Q: What is the target?

A: It is a TfoX N-terminal domain-containing protein from Nitrososphaerota, possibly just one domain of it. The site is made mostly of strands and loops, with a short helical stretch, and mixes aromatic side chains with methionines and lysines.

Q: The target sequence is: MPNYHSLKNKVAEIPKVTTKPMFGYQCYSISGKFFVGFSNKNDWQVIIRLPKEEQQIAIKTNGIKPFSHGAKMGWIEVNSTLVTNNSALKWVKKGHEYAKSLAKQ

The starting binder, a nanobody numbered sequentially along its chain, is: QVQLQESGGGLVQPGGSLRLSCIASGRTSSSYSYGWFRQVPGKERTFVSGIPGLSSSTYYVNSVKGRFTISRDRAKNTVYLQMNSLKPEDTAVYYCAAADFEKEEQYWGQGTQVTVSS

Here is the predicted structure of the unmutated complex.
């Protein structure tokens, strides 16, 4: 089964990110804002916080849907069997930039 | 802060049923998501079932679908896990959790032991 281990490693290498477990996900923060989380069960799923406009675009992709525990705040969930590591990385980069923009407010 | 208190664990035979309760107290919010997790000694805590704070949707790990039901009584600040058709593999300490991903808040109960043995 495909997984997001490679993506998780790339996220962990980003300068100044911190991490903690959250509700069954290993979540990463930048400047005090969560932007991405990886399922603890073999990293088959990633959750990503996006601006609401970007969330609405992302969920049109097969394998991406609103994350039920954060849908109103722009979170998506992305399935590794349907969305490649490279495609998911593009959304993670948007989430990282979004989290940085929230911290500057 | 939020305190979570589980109850309802115990010893049951295979095929039996148990109902777990989790009472939330303190500075609770309607936006908190609640879930049940379980842990077998020597292994990490794993997701069992969840109910989002702002939705009526329910979520289950595949191994419990059709056997376990999560529900919530908002008036009592209580979350339930009805466990039917219990198997020895369901033996674990069951933890209640509350979380808000936006606020980065998470709280855990102390756990309640469920043992399924003949």
């Amino acid at each position: 089964m495909p997984n997001y281990h490679s993506l998780k490693n790339k996220v962990a290498e980003i300068p100044k990110v911190t991490t903690k477990p959250m509700f069954g996900y290993q979540c990463y923060s930048i400047s005090g804002k969560f932007f991405v989380g990886f399922s603890n069960k073999n990293d088959w799923q990633v959750i990503i916080r996006l601006p609401k406009e970007e969330q609405q675009i992302a969920i049109k992709t097969n394998g991406i849907k609103p994350f039920s525990h954060g849908a109103k705040m722009g979170w998506i969930e992305v399935n590794s069997t349907l969305v490649t590591n490279n495609s998911a990385l593009k959304w993670v980069k948007k989430g990282h930039e979004y989290a940085k923009s929230l911290a500057k407010q | 802060q939020v305190q979570l208190q589980e109850s309802g664990g115990g010893l049951v035979q295979p095929g039996g049923s148990l109902r777990l309760s989790c009472i939330a107290s303190g500075r609770t919010s309607s936006s908190y998501s609640y879930g049940w997790f379980r842990q077998v000694p020597g292994k990490e805590r794993t997701f069992v079932s969840g109910i989002p704070g702002l939705s009526s949707s329910t979520y289950y790990v595949n191994s419990v679908k059709g056997r376990f039901t999560i529900s919530r009584d908002r008036a009592k600040n209580t979350v339930y896990l009805q466990m039917n058709s219990l198997k020895p593999e369901d033996t674990a300490v069951y933890y209640c959790a509350a979380a808000d991903f936006e606020k980065e808040e998470q709280y855990w109960g102390q756990g309640t032991q469920v043992t399924v043995s003949s």

How is each mutant judged?

A: It is compared with the reference, the best design so far. Every structure and every effect on binding is computed, with no experiment behind it.

Q: In the binder's CDR1, G35 only grazes target F23. What does G35F do?

A: It scores far below the starting design, and no reliable binding pose is predicted. There is probably no room for a ring here.

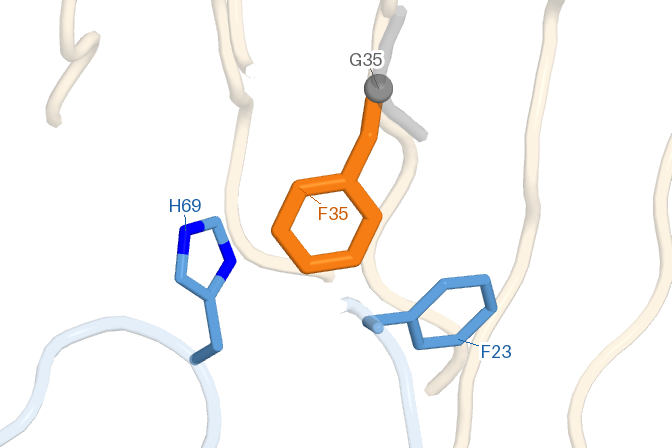
G35F near target F23 and H69, with the old side chain gray, the new one orange and target residues blue. These views use one predicted model apiece and draw its polar contacts as dashes; the text goes by what most predictions agree on, which may be fewer bonds.

Q: Binder Y59 in CDR2 rests on target S68. Binder E104 in CDR3 lies against target F34, hydrogen-bonds to its backbone, and uses its own backbone to bond to target K20. What about Y59F with E104D?

A: The pair scores far below the reference, again without a trustworthy pose. One mutation removes a hydroxyl and the other shortens an acid, but their effects cannot be separated.

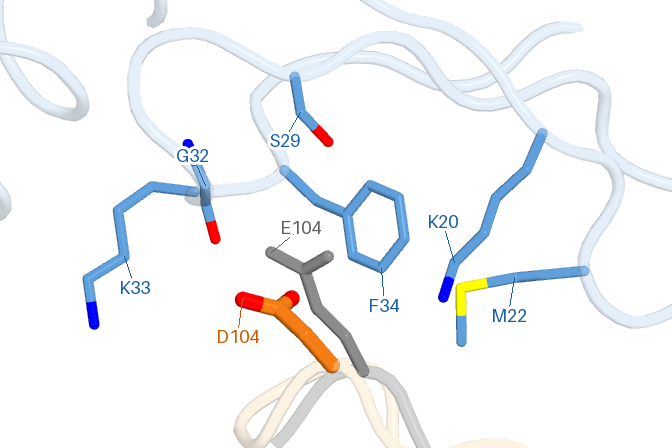
E104D with target K20, S29 and F34.

Q: Binder S33 in CDR1 touches and hydrogen-bonds to target H69. How does S33G fare?

A: It scores below the reference. Glycine merely brushes target F23 and H69, and the missing hydroxyl bond is the likely cost.

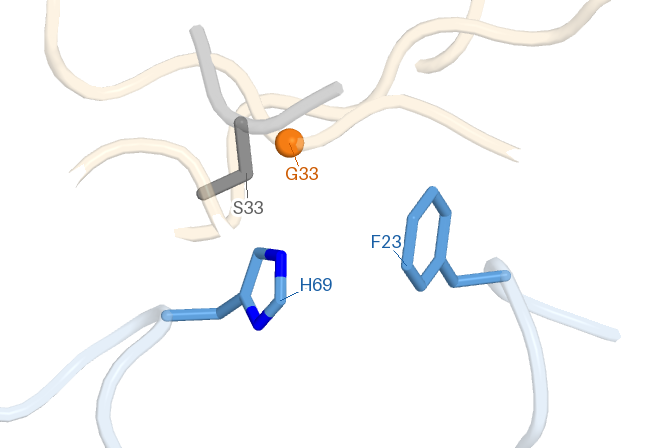
S33G beside target F23 and H69.

Q: And D100H in CDR3, where the aspartate hardly reaches target M22?

A: That mutant comes in below the reference. Histidine stays just as peripheral, while binder S33 gains contact with target F23. The contacts do not explain the drop.

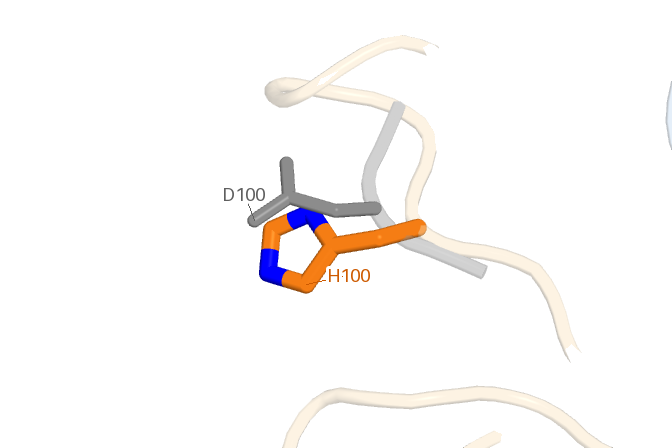
D100H, with no target residue close enough to be drawn.

Q: What if S33Q replaces the serine bonded to target H69?

A: It scores below the reference. Glutamine lies against target F23 and H69 without the hydrogen bond, and binder Y59 loses target S68. The longer side chain seems poorly placed to bond.

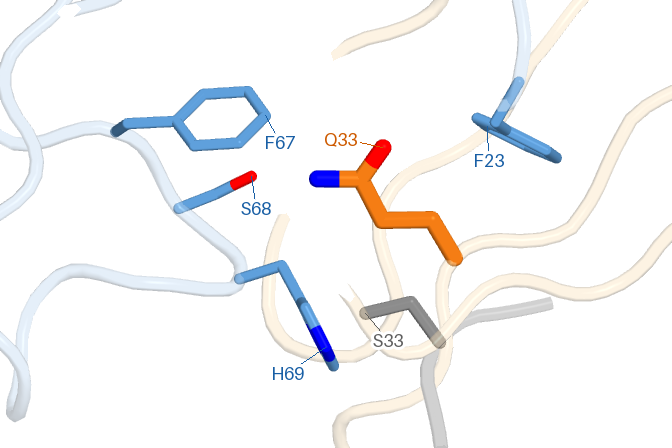
S33Q among target F23, F67, S68 and H69.

Q: In CDR2, L54 leans on target K72, and Y59 on target S68. What comes of L54E with Y59N?

A: This mutant scores far above the reference and takes its place. E54 keeps the contact with target K72 and adds a salt bridge, while N59 hydrogen-bonds to target H69. Binder E102 loses its salt bridge to target R49. Matching polar partners to the lysine and histidine plausibly helps, though neither mutation can be credited alone.

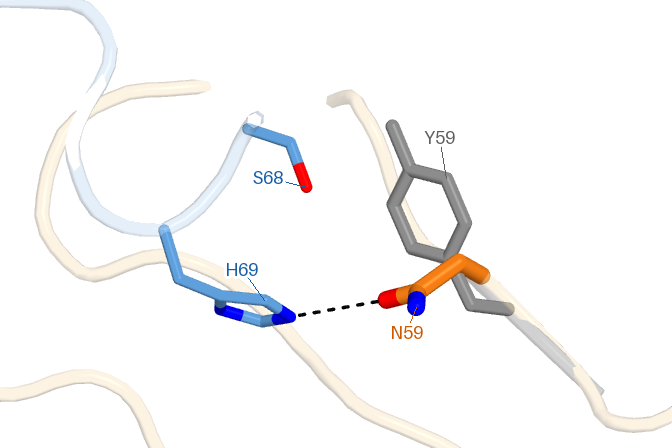
Y59N next to target S68 and H69.

Q: With both carried forward, S33 still bonds to target H69. What does S33V give?

A: It scores below the new reference. Valine touches target F23 and H69 but cannot hydrogen-bond. Binder F47 meets target K41, yet binder N59 and F101 both lose their hold on target H69. Greasy contact appears to be a poor substitute for the hydroxyl.

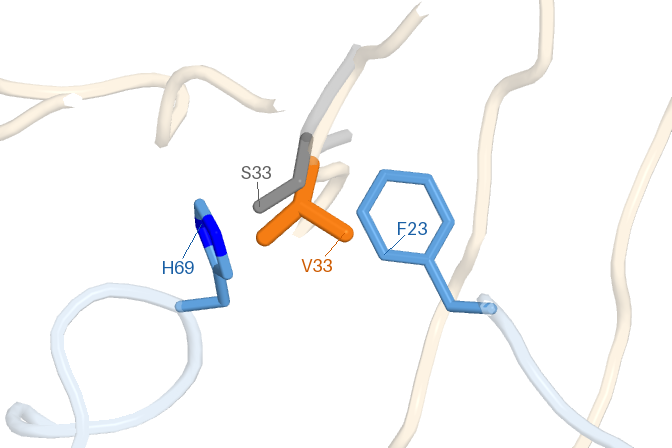
S33V beside target F23 and H69.

Q: Suppose S33R replaces that same serine, together with I51M in CDR2, where isoleucine only skims target H69?

A: Together they score below the reference. R33 touches target H69 without bonding, and M51 remains marginal. Binder F47 reaches target K41, but binder N59 loses its bond to target H69. Arginine may be too long, although the methionine could contribute.

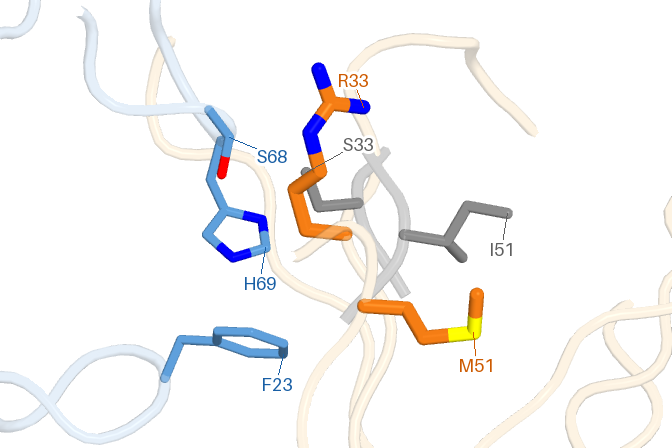
S33R and I51M near target F23, S68 and H69.

Q: Binder E104 now bonds to target K20, S29 and the F34 backbone, and lies against that phenylalanine. What about E104Q?

A: It scores above the reference and is kept. Q104 gives up target S29, retains the rest, and adds a bond to the target G32 backbone and contact with target K33. An amide can donate hydrogen bonds as well as accept them, which probably suits this stretch of backbone.

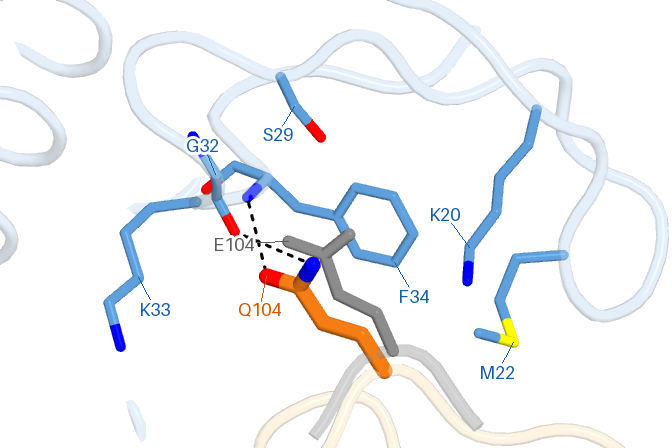
E104Q with target K20, S29, G32, K33 and F34.

Q: Q104 holds target K20 and G32 through F34. Binder Q106, also in CDR3, touches target M22 and bonds to the target F23 backbone. How do Q104D and Q106E do together?

A: They score below the reference. D104 keeps target F34 and forms a salt bridge with target R49, but loses target K20, G32 and K33. E106 preserves its contacts. Binder F101 gains a backbone bond to target W75 and loses target I47. The losses at 104 may matter, but the added charge at 106 could too.

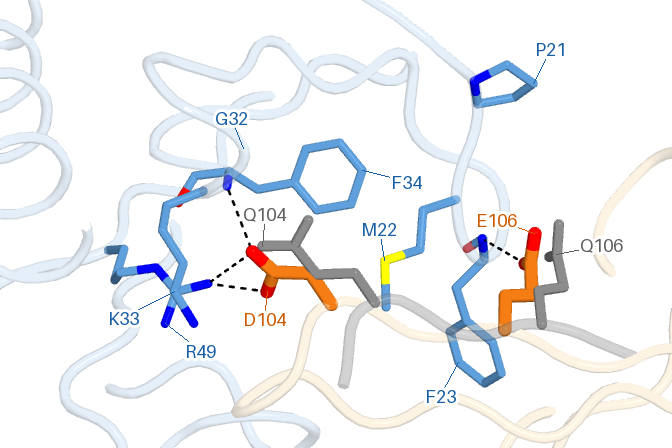
Q104D and Q106E with target M22, F23, F34 and R49.

Q: And S57N in CDR2, where serine scarcely meets target S68?

A: It scores about level with the reference, so serine stays. Asparagine is equally remote, which likely explains the indifference.

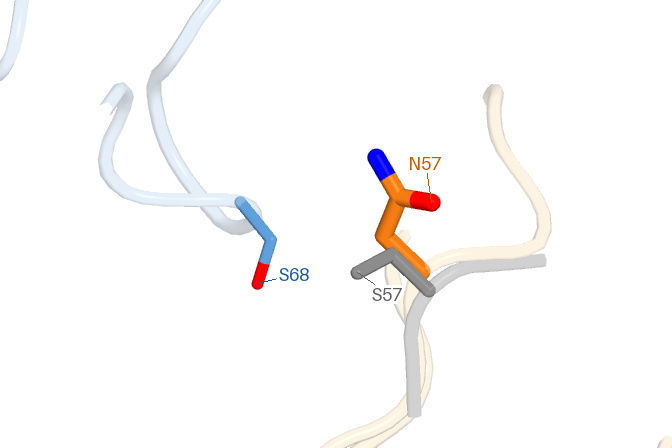
S57N near target S68.

Q: S33 now touches target F23 as well as bonding to target H69. What does S33H do?

A: It scores far below the reference. Histidine touches target H69 and bonds to its backbone, but loses target F23. Since every replacement tried here fares worse, the position seems to need both small size and a hydroxyl.

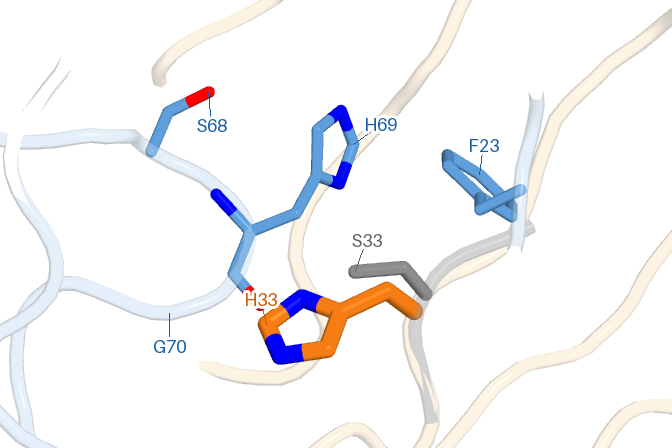
S33H among target F23, S68, H69 and G70.

Q: Binder E102 in CDR3 rests against target M73. What about E102D?

A: The score is essentially unchanged, and E102 stays. D102 keeps target M73, forms a salt bridge with target R49 and bonds to target W75, while binder F101 picks up target Y25. Such polar gains may only repay the cost of shedding water.

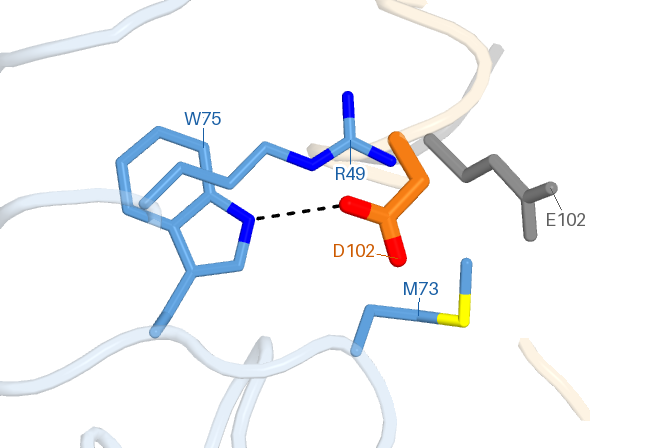
E102D with target R49, M73 and W75.

Q: Binder Y34 in CDR1 just brushes target F23, and Q104 engages target K20 and G32 through F34. What follows from Y34R with Q104Y?

A: The mutant scores below the reference. Binder R34 remains marginal. Y104 keeps target K20 and F34 and bonds to target R49, but loses target G32 and K33. Binder F101 adds a backbone bond to target W75. Losing the amide may hurt, as may disturbing the nanobody's fold at 34.

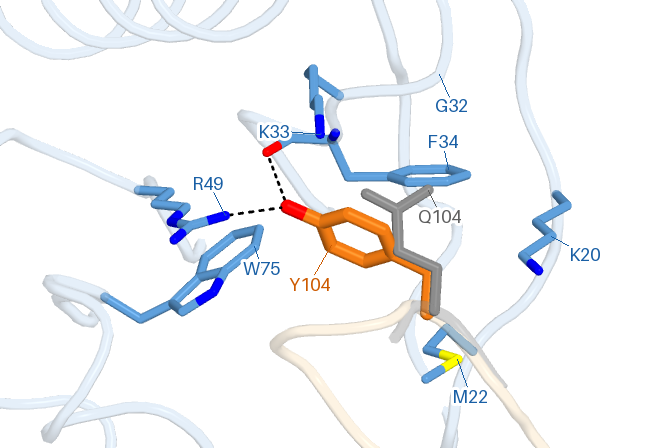
Q104Y with target K20, G32, K33, F34 and R49.

Q: Binder F101 in CDR3 nestles among target M22, F23, I47, F67, H69 and W75. How does F101Y fare?

A: It scores far below the reference. Tyrosine keeps those neighbours and even bonds to the target M22 backbone. A hydroxyl at the ring's tip is probably costly to bury in this largely hydrophobic pocket.

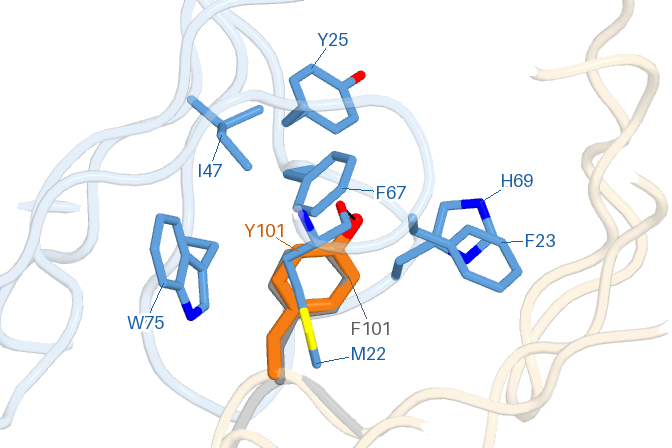
F101Y among target M22, F23, I47, F67, H69 and W75.

Q: And F101W, replacing the phenylalanine in that same pocket?

A: This one scores above the reference and replaces it. Tryptophan keeps all those contacts and also reaches target M73. Its broader ring likely fills the pocket better without burying a hydroxyl.

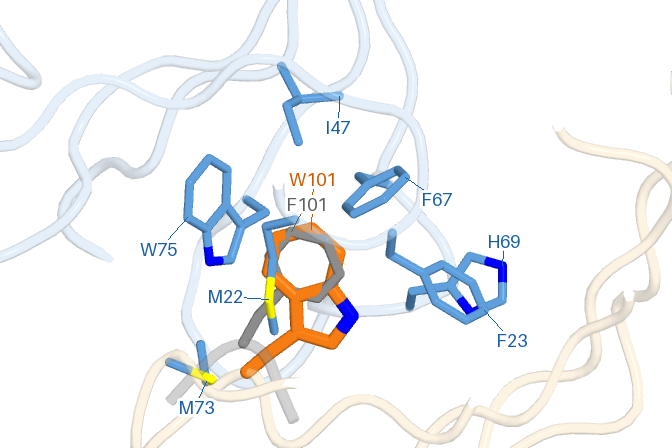
F101W with target M22, F23, F67, H69, M73 and W75.

Q: Q104 bonds to target K20 and the G32 and F34 backbones, and touches target K33 and F34. What does Q104N do?

A: It scores far below the reference. Asparagine keeps the bonds to target K20 and G32 and still touches target F34, but loses the F34 backbone bond and the K33 contact. Binder A97 gains target F23, while binder F37 loses target G24. The shorter amide apparently cannot span both backbone sites.

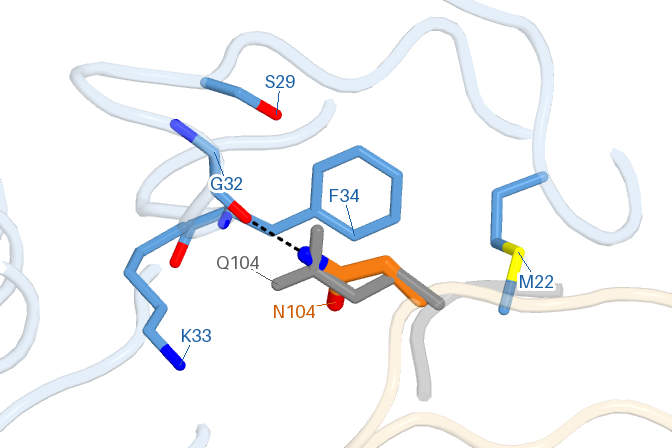
Q104N with target G32, K33 and F34.

Q: Which design is best overall?

A: The one carrying L54E, Y59N, F101W and E104Q, which scores far above the start and has a confidently predicted interface. Its sequence is: QVQLQESGGGLVQPGGSLRLSCIASGRTSSSYSYGWFRQVPGKERTFVSGIPGESSSTNYVNSVKGRFTISRDRAKNTVYLQMNSLKPEDTAVYYCAAADWEKQEQYWGQGTQVTVSS

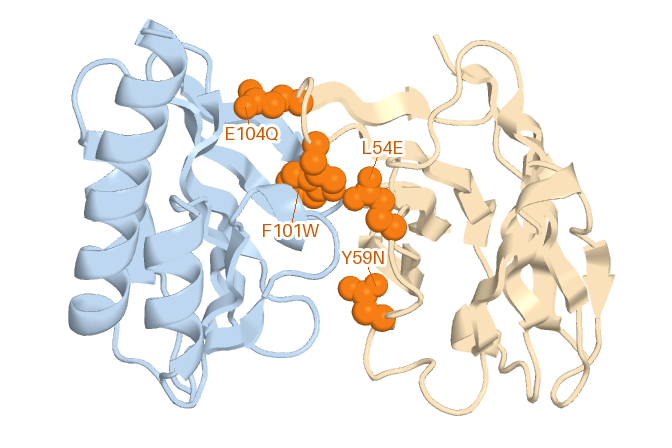
The final complex, with the target pale blue, the binder pale orange and side chains that differ from the start as orange spheres.

Q: What does this target want from a binder?

A: The predictions favor a large aromatic at binder 101, best as tryptophan, in the pocket lined by target M22, F23, I47, F67, H69, M73 and W75. At 104 they favor glutamine, which reaches the target G32 and F34 backbones. Target H69 is best met by serine at 33. Asparagine at 59 bonds to that histidine too, and glutamate at 54 pairs with target K72, though these two are supported only as a pair. Binder F37 and A99 cover target F23, and Q106 bonds to its backbone.

The predictions argue against a bulky ring at binder 35, replacing serine at 33, tyrosine at 101, a shorter side chain at 104, and histidine at 100. Extra polar bonds do not by themselves improve predicted binding: no mutant that gains one to target R49 scores above its reference.